# Side-chain substitutions in a minibinder against an IclR-type helix-turn-helix protein

The target was an IclR-type helix-turn-helix domain-containing protein from Pseudomonadota. Its binding site was a mostly helical surface on which nonpolar side chains lay beside polar and positively charged ones.

Target sequence: MSEQSIFTRLLFTLAGHSRTGLRLKPIADGIGESPSTTLRNLQRLAEDGLVERSPFDQDNWRLSPRIVQIALAHQAEVAREERQLDDFKNRYSRSPN

Starting minibinder, 89 residues: SNLTPEERREYLRRLRALIAQIANAPDEGEKEAAKAEFRALARESGILSDGEVDLVYALIDIAQEEGLSPEETTKAGKGLLSLLDELNQ

Backbone model:
């Protein structure tokens, strides 16, 4: 954990409170950064679609449900690359698929 | 890393299988048991930290709350595992 980026630490902190989220101060305390640094990075993650203000309490930040869509998109890309590699191997090798 | 590439691939295969078990668990008891196995394996292998494991659990919970099928939830969990593994290398 000692080498993790602030973005990664933010995601892990919010993972424990995924439904309702957390206020800025507890988040900053949890990741060991100032509130101003924490807010800047939360805003950057929000621009990337990874976090949002909680619809249940606008003072709270939470993981965006869009993280599921991002994870699915990554899995789809991995699956496409695996199919392309398998197609190449099957064309030029005798290995069963 | 302490793992050979082959050892890492085998641990990842087992972790992916456990994601499917968590997503397909018929009740909360079996879900929690599969989660405990996933965390234990992540610790044994060193592939994911406890915080990263918590993120996988949160994503699965969010997917289920959003109404994704067990198959869709499994794909989402596997996608996140792949992303975290790539970031850690």
């Amino acid at each position: 954990m000692s080498e993790q980026s602030i973005f990664t630490r933010l995601l892990f902190t919010l993972a424990g409170h995924s439904r309702t989220g957390l206020r800025l101060k507890p988040i900053a305390d949890g990741i060991g950064e100032s509130p101003s640094t924490t807010l800047r990075n939360l805003q950057r993650l929000a621009e990337d679609g990874l976090v949002e203000r909680s619809p249940f309490d606008q003072d709270n930040w939470r993981l965006s449900p869009r993280i599921v869509q991002i994870a699915l998109a990554h899995q789809a890309e991995v699956a496409r690359e695996e199919r392309q590699l398998d197609d190449f191997k099957n064309r030029y090798s005798r290995s069963p698929n | 890393s302490n793992l050979t590439p082959e050892e890492r691939r085998e641990y990842l295969r087992r972790l992916r299988a456990l994601i499917a078990q968590i997503a397909n668990a018929p009740d909360e008891g079996e879900k929690e048991a599969a989660k405990a196995e996933f965390r234990a394996l992540a610790r044994e292998s060193g592939i994911l930290s406890d915080g990263e494991v918590d993120l996988v659990y949160a994503l699965i919970d969010i997917a289920q709350e959003e109404g994704l099928s067990p198959e869709e939830t499994t794909k989402a969990g596997k996608g996140l595992l792949s992303l975290l593994d790539e970031l850690n290398q």

All structures and binding effects described here were predicted by computation, not measured. In the starting complex, binder helix 3 lay across target residues including Phe12, Ala15, Pro65 and Val68, while helix 4 met target Leu72 and His74. Each variant was made from, and compared with, the best design so far, called the parent.

## L80K

In the model, L80K appeared to leave the binder far worse at binding. Leu80, on binder helix 4, had only grazed target Ala71, and the lysine variant could not be placed reliably on the target. A charge was probably costly in these nonpolar surroundings.

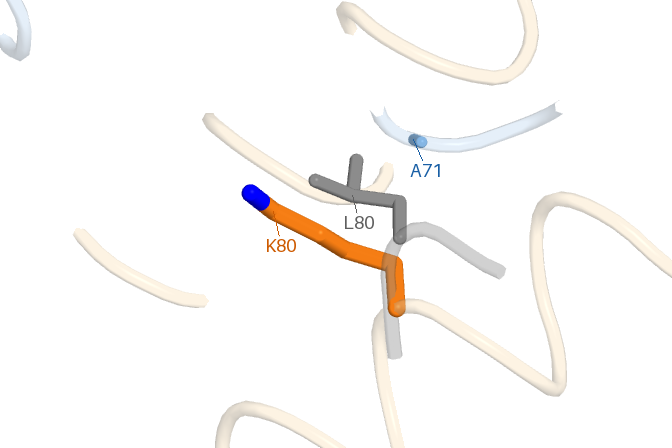
L80K beside target Ala71, with the old side chain in gray, the new one in orange and the target in blue. Here and below, any dashes link polar atoms that lie close in one sampled model; the description keeps to bonds found in a majority of the models.

## A76G

Incorporating A76G was predicted to reduce affinity. Binder Ala76 had rested against target Leu72, and no dependable complex emerged with glycine. Losing the methyl group may have both removed that contact and loosened helix 4.

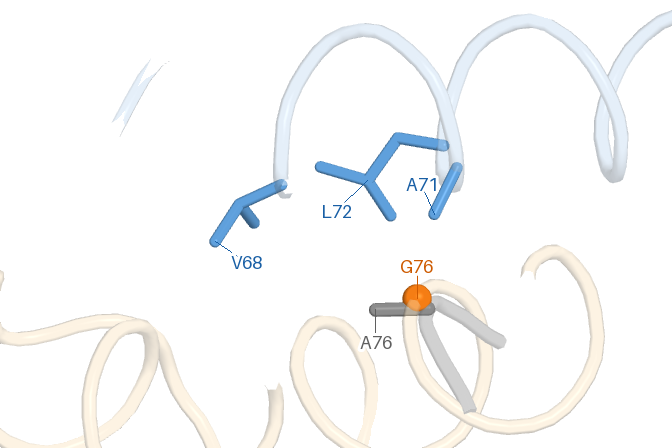
A76G with target Val68, Ala71 and Leu72.

## E52N

Benchmarked against the parent, the E52N variant ranked lower for predicted binding. Binder Glu52 had packed against target Phe12, as glutamate can through its methylene groups. The shorter asparagine may have lacked the reach, although its placement was uncertain.

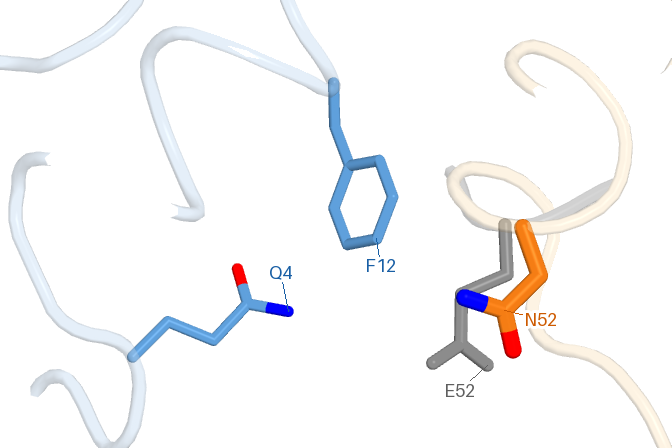
E52N with target Gln4 and Phe12.

## S49Y and A76M

Together, S49Y and A76M appeared to leave the modelled binder far worse at binding. Ser49, in a binder loop, had brushed target Gln4 and Phe12, while Ala76 sat against target Leu72. Either larger side chain could have crowded the interface, but no reliable complex was obtained and their effects could not be separated.

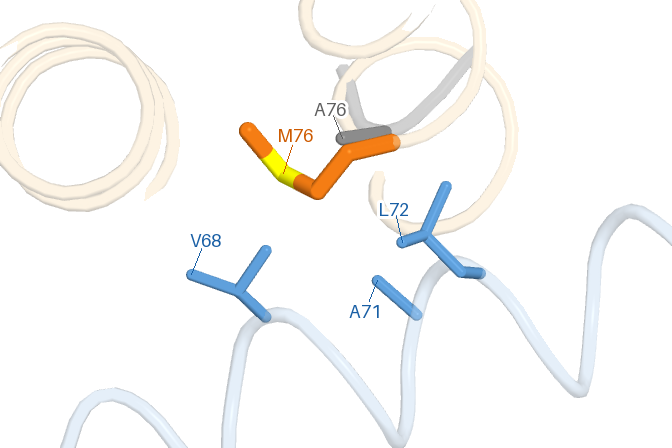
A76M with target Val68, Ala71 and Leu72.

## G79H

Introducing G79H was predicted to reduce affinity sharply. Binder Gly79 had lain just within reach of target Ala71, His74 and Gln75, and the variant had no well-defined binding position. Glycine probably allowed a close approach between helices that left no room for a ring.

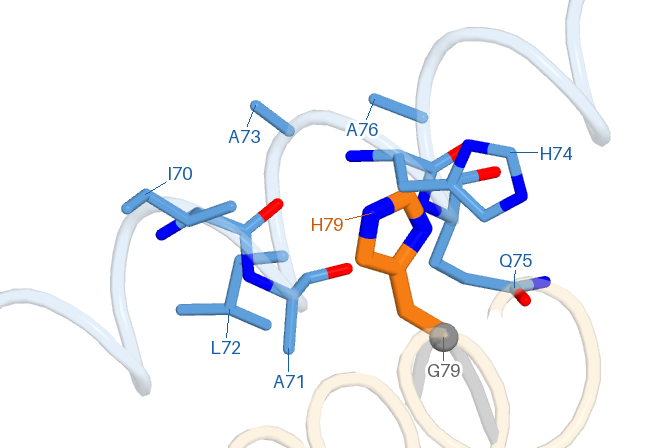
The G79H variant laid onto the parent's pose, with target Ile70 through Ala76.

## I62V

Compared with the parent, the I62V variant ranked lower for computed binding. Binder Ile62 had nestled among target Ser18, Pro65 and Val68. The new arrangement was uncertain, but valine, one carbon smaller, plausibly filled this space less well.

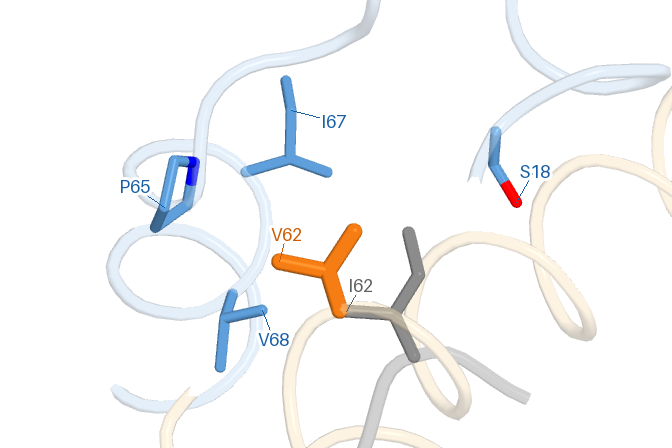
I62V with target Ser18, Pro65, Ile67 and Val68.

## K78F

In the model, K78F appeared to improve binding. Binder Lys78 had scarcely reached target Gln75, whereas phenylalanine packed against it, and binder Ser82 gained a hydrogen bond to target His74. The flat ring probably offered the glutamine a broader surface than the flexible lysine had. This variant became the parent.

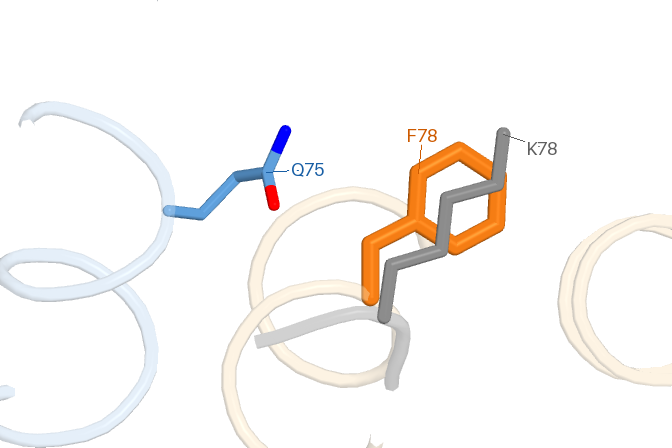
K78F with target Gln75.

## L59Y

Incorporating L59Y was predicted to reduce affinity greatly. Binder Leu59 had pressed against target Ile67 and Val68, and with tyrosine the model found no convincing fit. The bulky ring and its hydroxyl were probably hard to accommodate on this aliphatic patch.

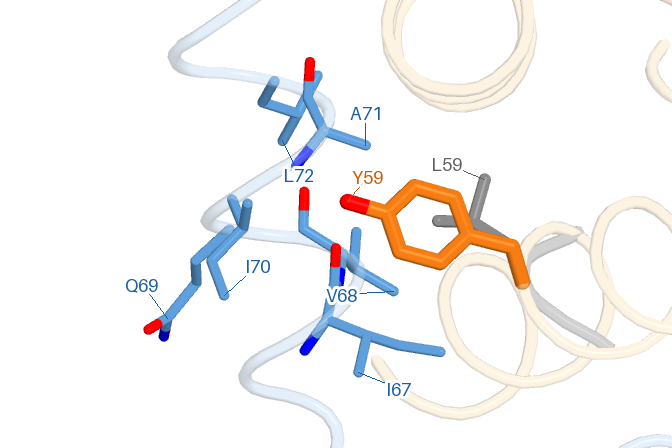
The L59Y variant laid onto the parent's pose, with target Ile67 through Leu72.

## G51I

Against the parent, the G51I variant ranked far lower for predicted binding. Binder Gly51 had made only glancing contact with target Phe12, and the variant could not be positioned with confidence. As at binder position 79, a light contact by glycine may have signalled a tight space.

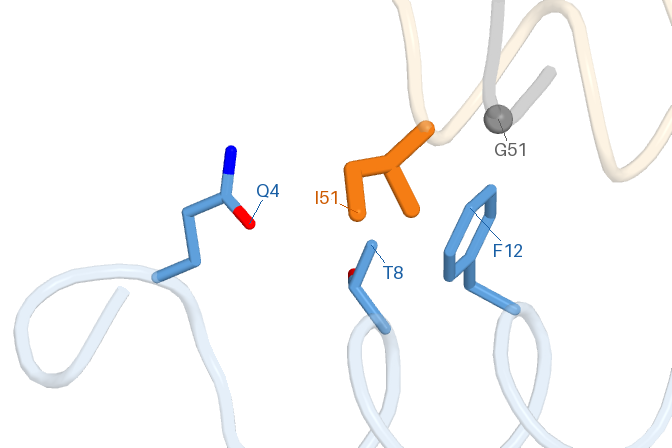
G51I with target Gln4, Thr8 and Phe12.

## E66K and E72R

The charge reversals E66K and E72R appeared to weaken modelled binding. Binder Lys66 kept the glutamate's contact with target Pro65 but brought a positive charge near target Arg62. Binder residue 72 merely skimmed target Leu72 in both designs. Repulsion from the target arginine was a plausible cause, though neither substitution was tested alone.

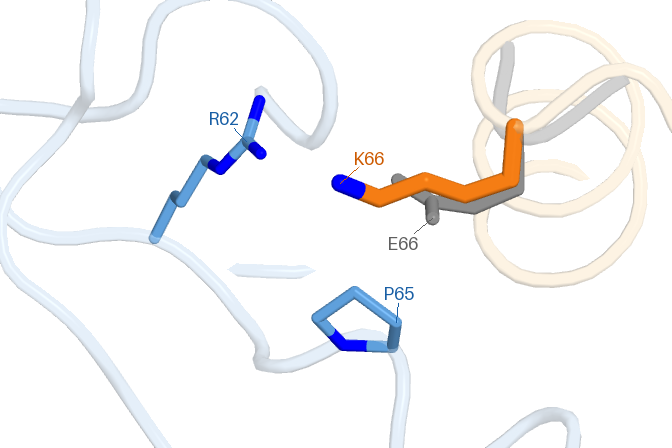
E66K with target Arg62 and Pro65.

## L55V and E72G

Combining L55V with E72G was predicted to reduce affinity. Binder Leu55 had covered target Phe12 and Ala15, whereas valine met Leu11 and Phe12. Binder residue 72 stayed marginally in touch with target Leu72. The lost alanine contact may have mattered, as may the lower helix propensity of both new residues.

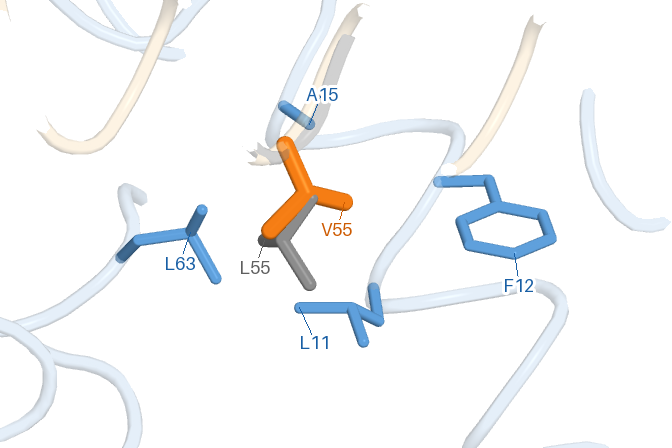
L55V with target Leu11, Phe12, Ala15 and Leu63.

## K31Q and E86Q

The variant carrying K31Q and E86Q ranked about equally with the parent for predicted binding and was not kept. Position 31, on binder helix 2, had no consistent target contact in either form. Binder Glu86 had hydrogen-bonded to target His74, which glutamine only brushed, suggesting that this bond contributed little.

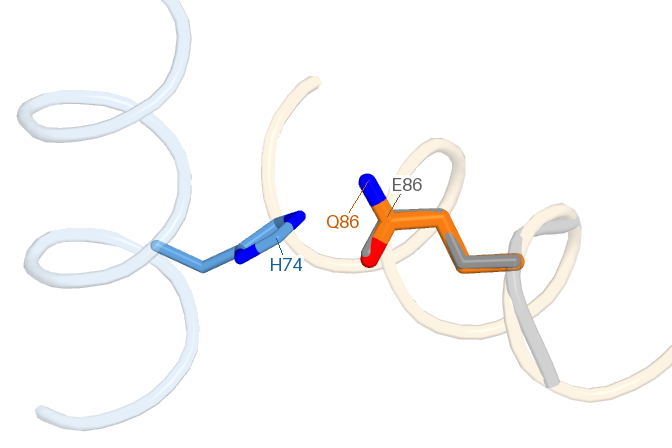
E86Q with target His74.

## K75L and L80M

In the model, K75L with L80M appeared to leave the binder better at binding. Binder Lys75 had lightly touched target Leu72 and Gln75, and leucine now packed against that glutamine. Binder Met80 settled onto target Ala71, which Leu80 had only grazed. Closer packing apparently outweighed the loss of the hydrogen bond from binder Ser82 to target His74. Both substitutions were carried forward.

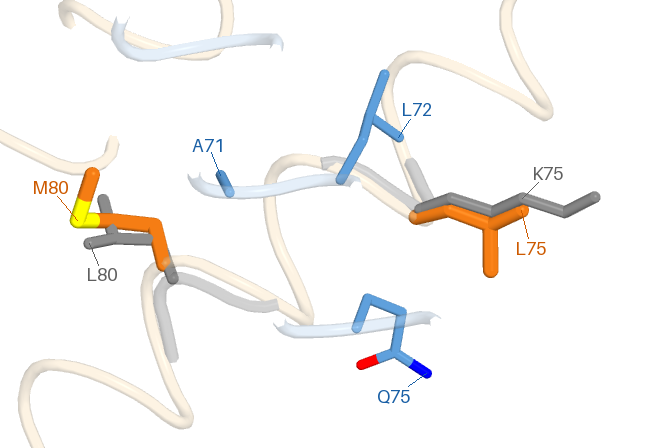
K75L and L80M with target Ala71, Leu72 and Gln75.

## L75K

The reversion L75K was predicted to leave affinity about unchanged. Binder Leu75 had lain against target Gln75, whereas lysine made only faint contacts with target Ala71, Leu72 and Gln75. Because this variant retained binder Met80, it pointed to L80M as the main source of the preceding gain. Methionine probably suited the site by being both flexible and uncharged. The parent kept Leu75.

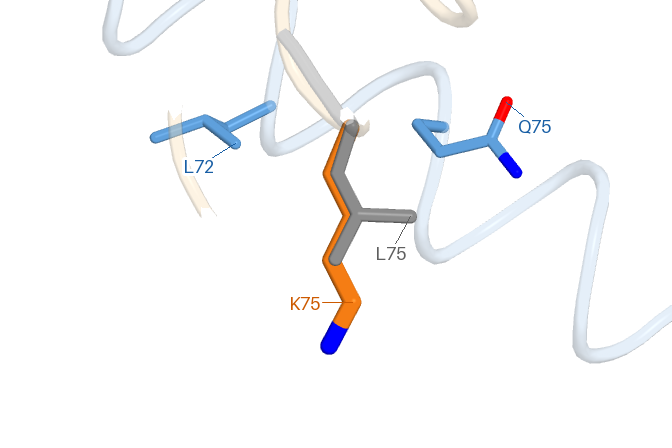
L75K with target Leu72 and Gln75.

## A58L and E65Q

Benchmarked against the parent, the variant with A58L and E65Q ranked far lower for computed binding. Binder Ala58 had sat against target Ala15, and binder Glu65 had formed a salt bridge with target Arg19. No trustworthy complex emerged, and crowding, loss of the charge pair or both could have been responsible.

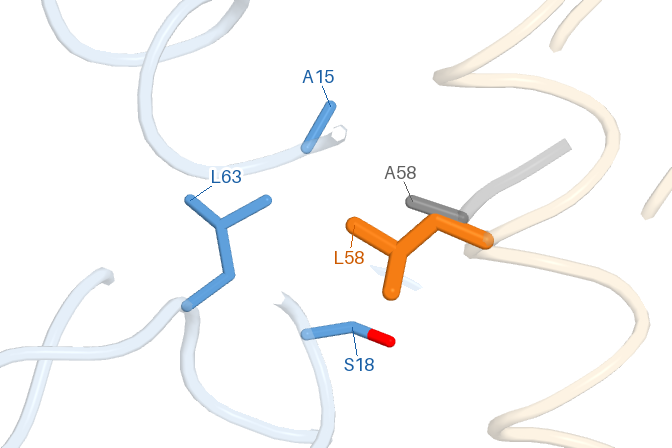
A58L with target Ala15, Ser18 and Leu63.

## L55Y and E86N

Together, L55Y and E86N appeared to make modelled binding far worse. Binder Tyr55 stayed on target Phe12 but exchanged Ala15 for Leu63. Binder Asn86 lost the glutamate's hydrogen bond to target His74, although binder Ser82 regained one. Since the earlier E86Q variant had tolerated a similar loss, tyrosine was the likelier cause, but this was not isolated.

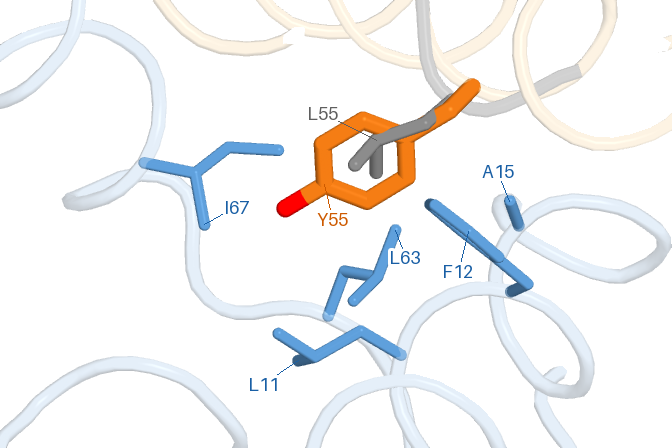
L55Y with target Leu11, Phe12, Ala15, Leu63 and Ile67.

## E52R

Incorporating E52R was predicted to reduce affinity. Like glutamate, binder Arg52 lay against target Phe12, and binder Ser82 gained a hydrogen bond to target His74. The contacts did not explain the decline.

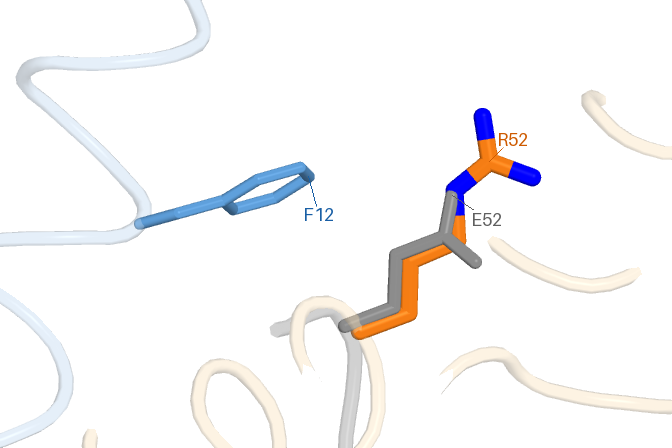
E52R with target Phe12.

## L59V

Compared with the parent, the L59V variant ranked higher for predicted binding. Binder Leu59 had contacted target Ile67 and Val68, and valine kept only Ile67, but binder Asp54 now packed against target Ala15 and Gly16. The smaller side chain may have let helix 3 settle closer, consistent with the poor result for tyrosine here. The substitution was kept.

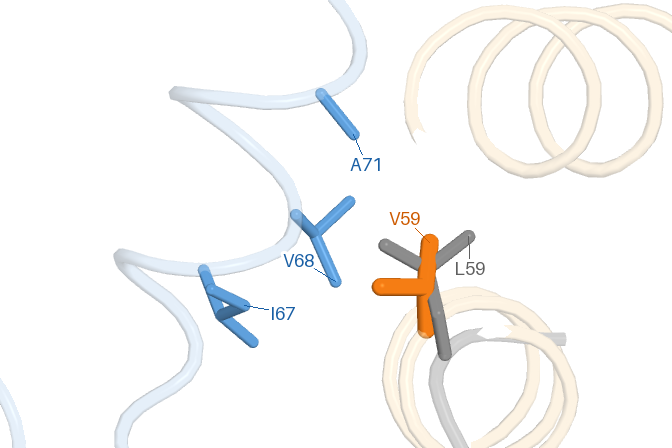
L59V with target Ile67, Val68 and Ala71.

## L59V, K75L, K78F and L80M together

The best design overall carried these four substitutions. It ranked far above the starting design for predicted binding, and its interface was modelled with confidence.

Final sequence: SNLTPEERREYLRRLRALIAQIANAPDEGEKEAAKAEFRALARESGILSDGEVDLVYAVIDIAQEEGLSPEETTLAGFGMLSLLDELNQ

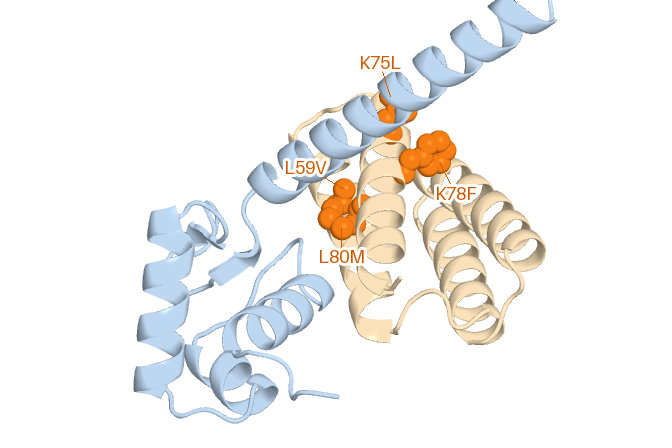
The whole final complex, with the target in pale blue, the binder in pale orange and the side chains changed from the start as orange spheres.

## What the predictions favored

On binder helix 3, the predictions favored closely fitted aliphatic side chains: Leu55 against target Leu11, Phe12 and Ala15, the compact Val59 against target Ile67, and Ile62 among target Ser18, Pro65 and Val68. Glutamate outranked asparagine and arginine at binder position 52. Acidic residues also seemed suited to binder positions 65 and 66, near target Arg62, the final salt-bridge partner of Glu65, although both were changed only in paired substitutions.

On binder helix 4, the predictions favored a small Ala76 against target Leu72, an aromatic Phe78 against target Gln75, and a flexible, nonpolar Met80 against target Ile67 and Ala71. Binder position 75 accepted leucine or lysine, and the hydrogen bond from Glu86 appeared dispensable.

The clearest things to avoid in the binder were bulk in place of Gly51 or Gly79, tyrosine at position 59 and lysine at position 80. Paired substitutions also cautioned against enlarging Ala58 or Ala76 and against replacing Leu55. Overall, the predictions favored small residues where the two proteins approached closely and added nonpolar contact only where there seemed to be room for it.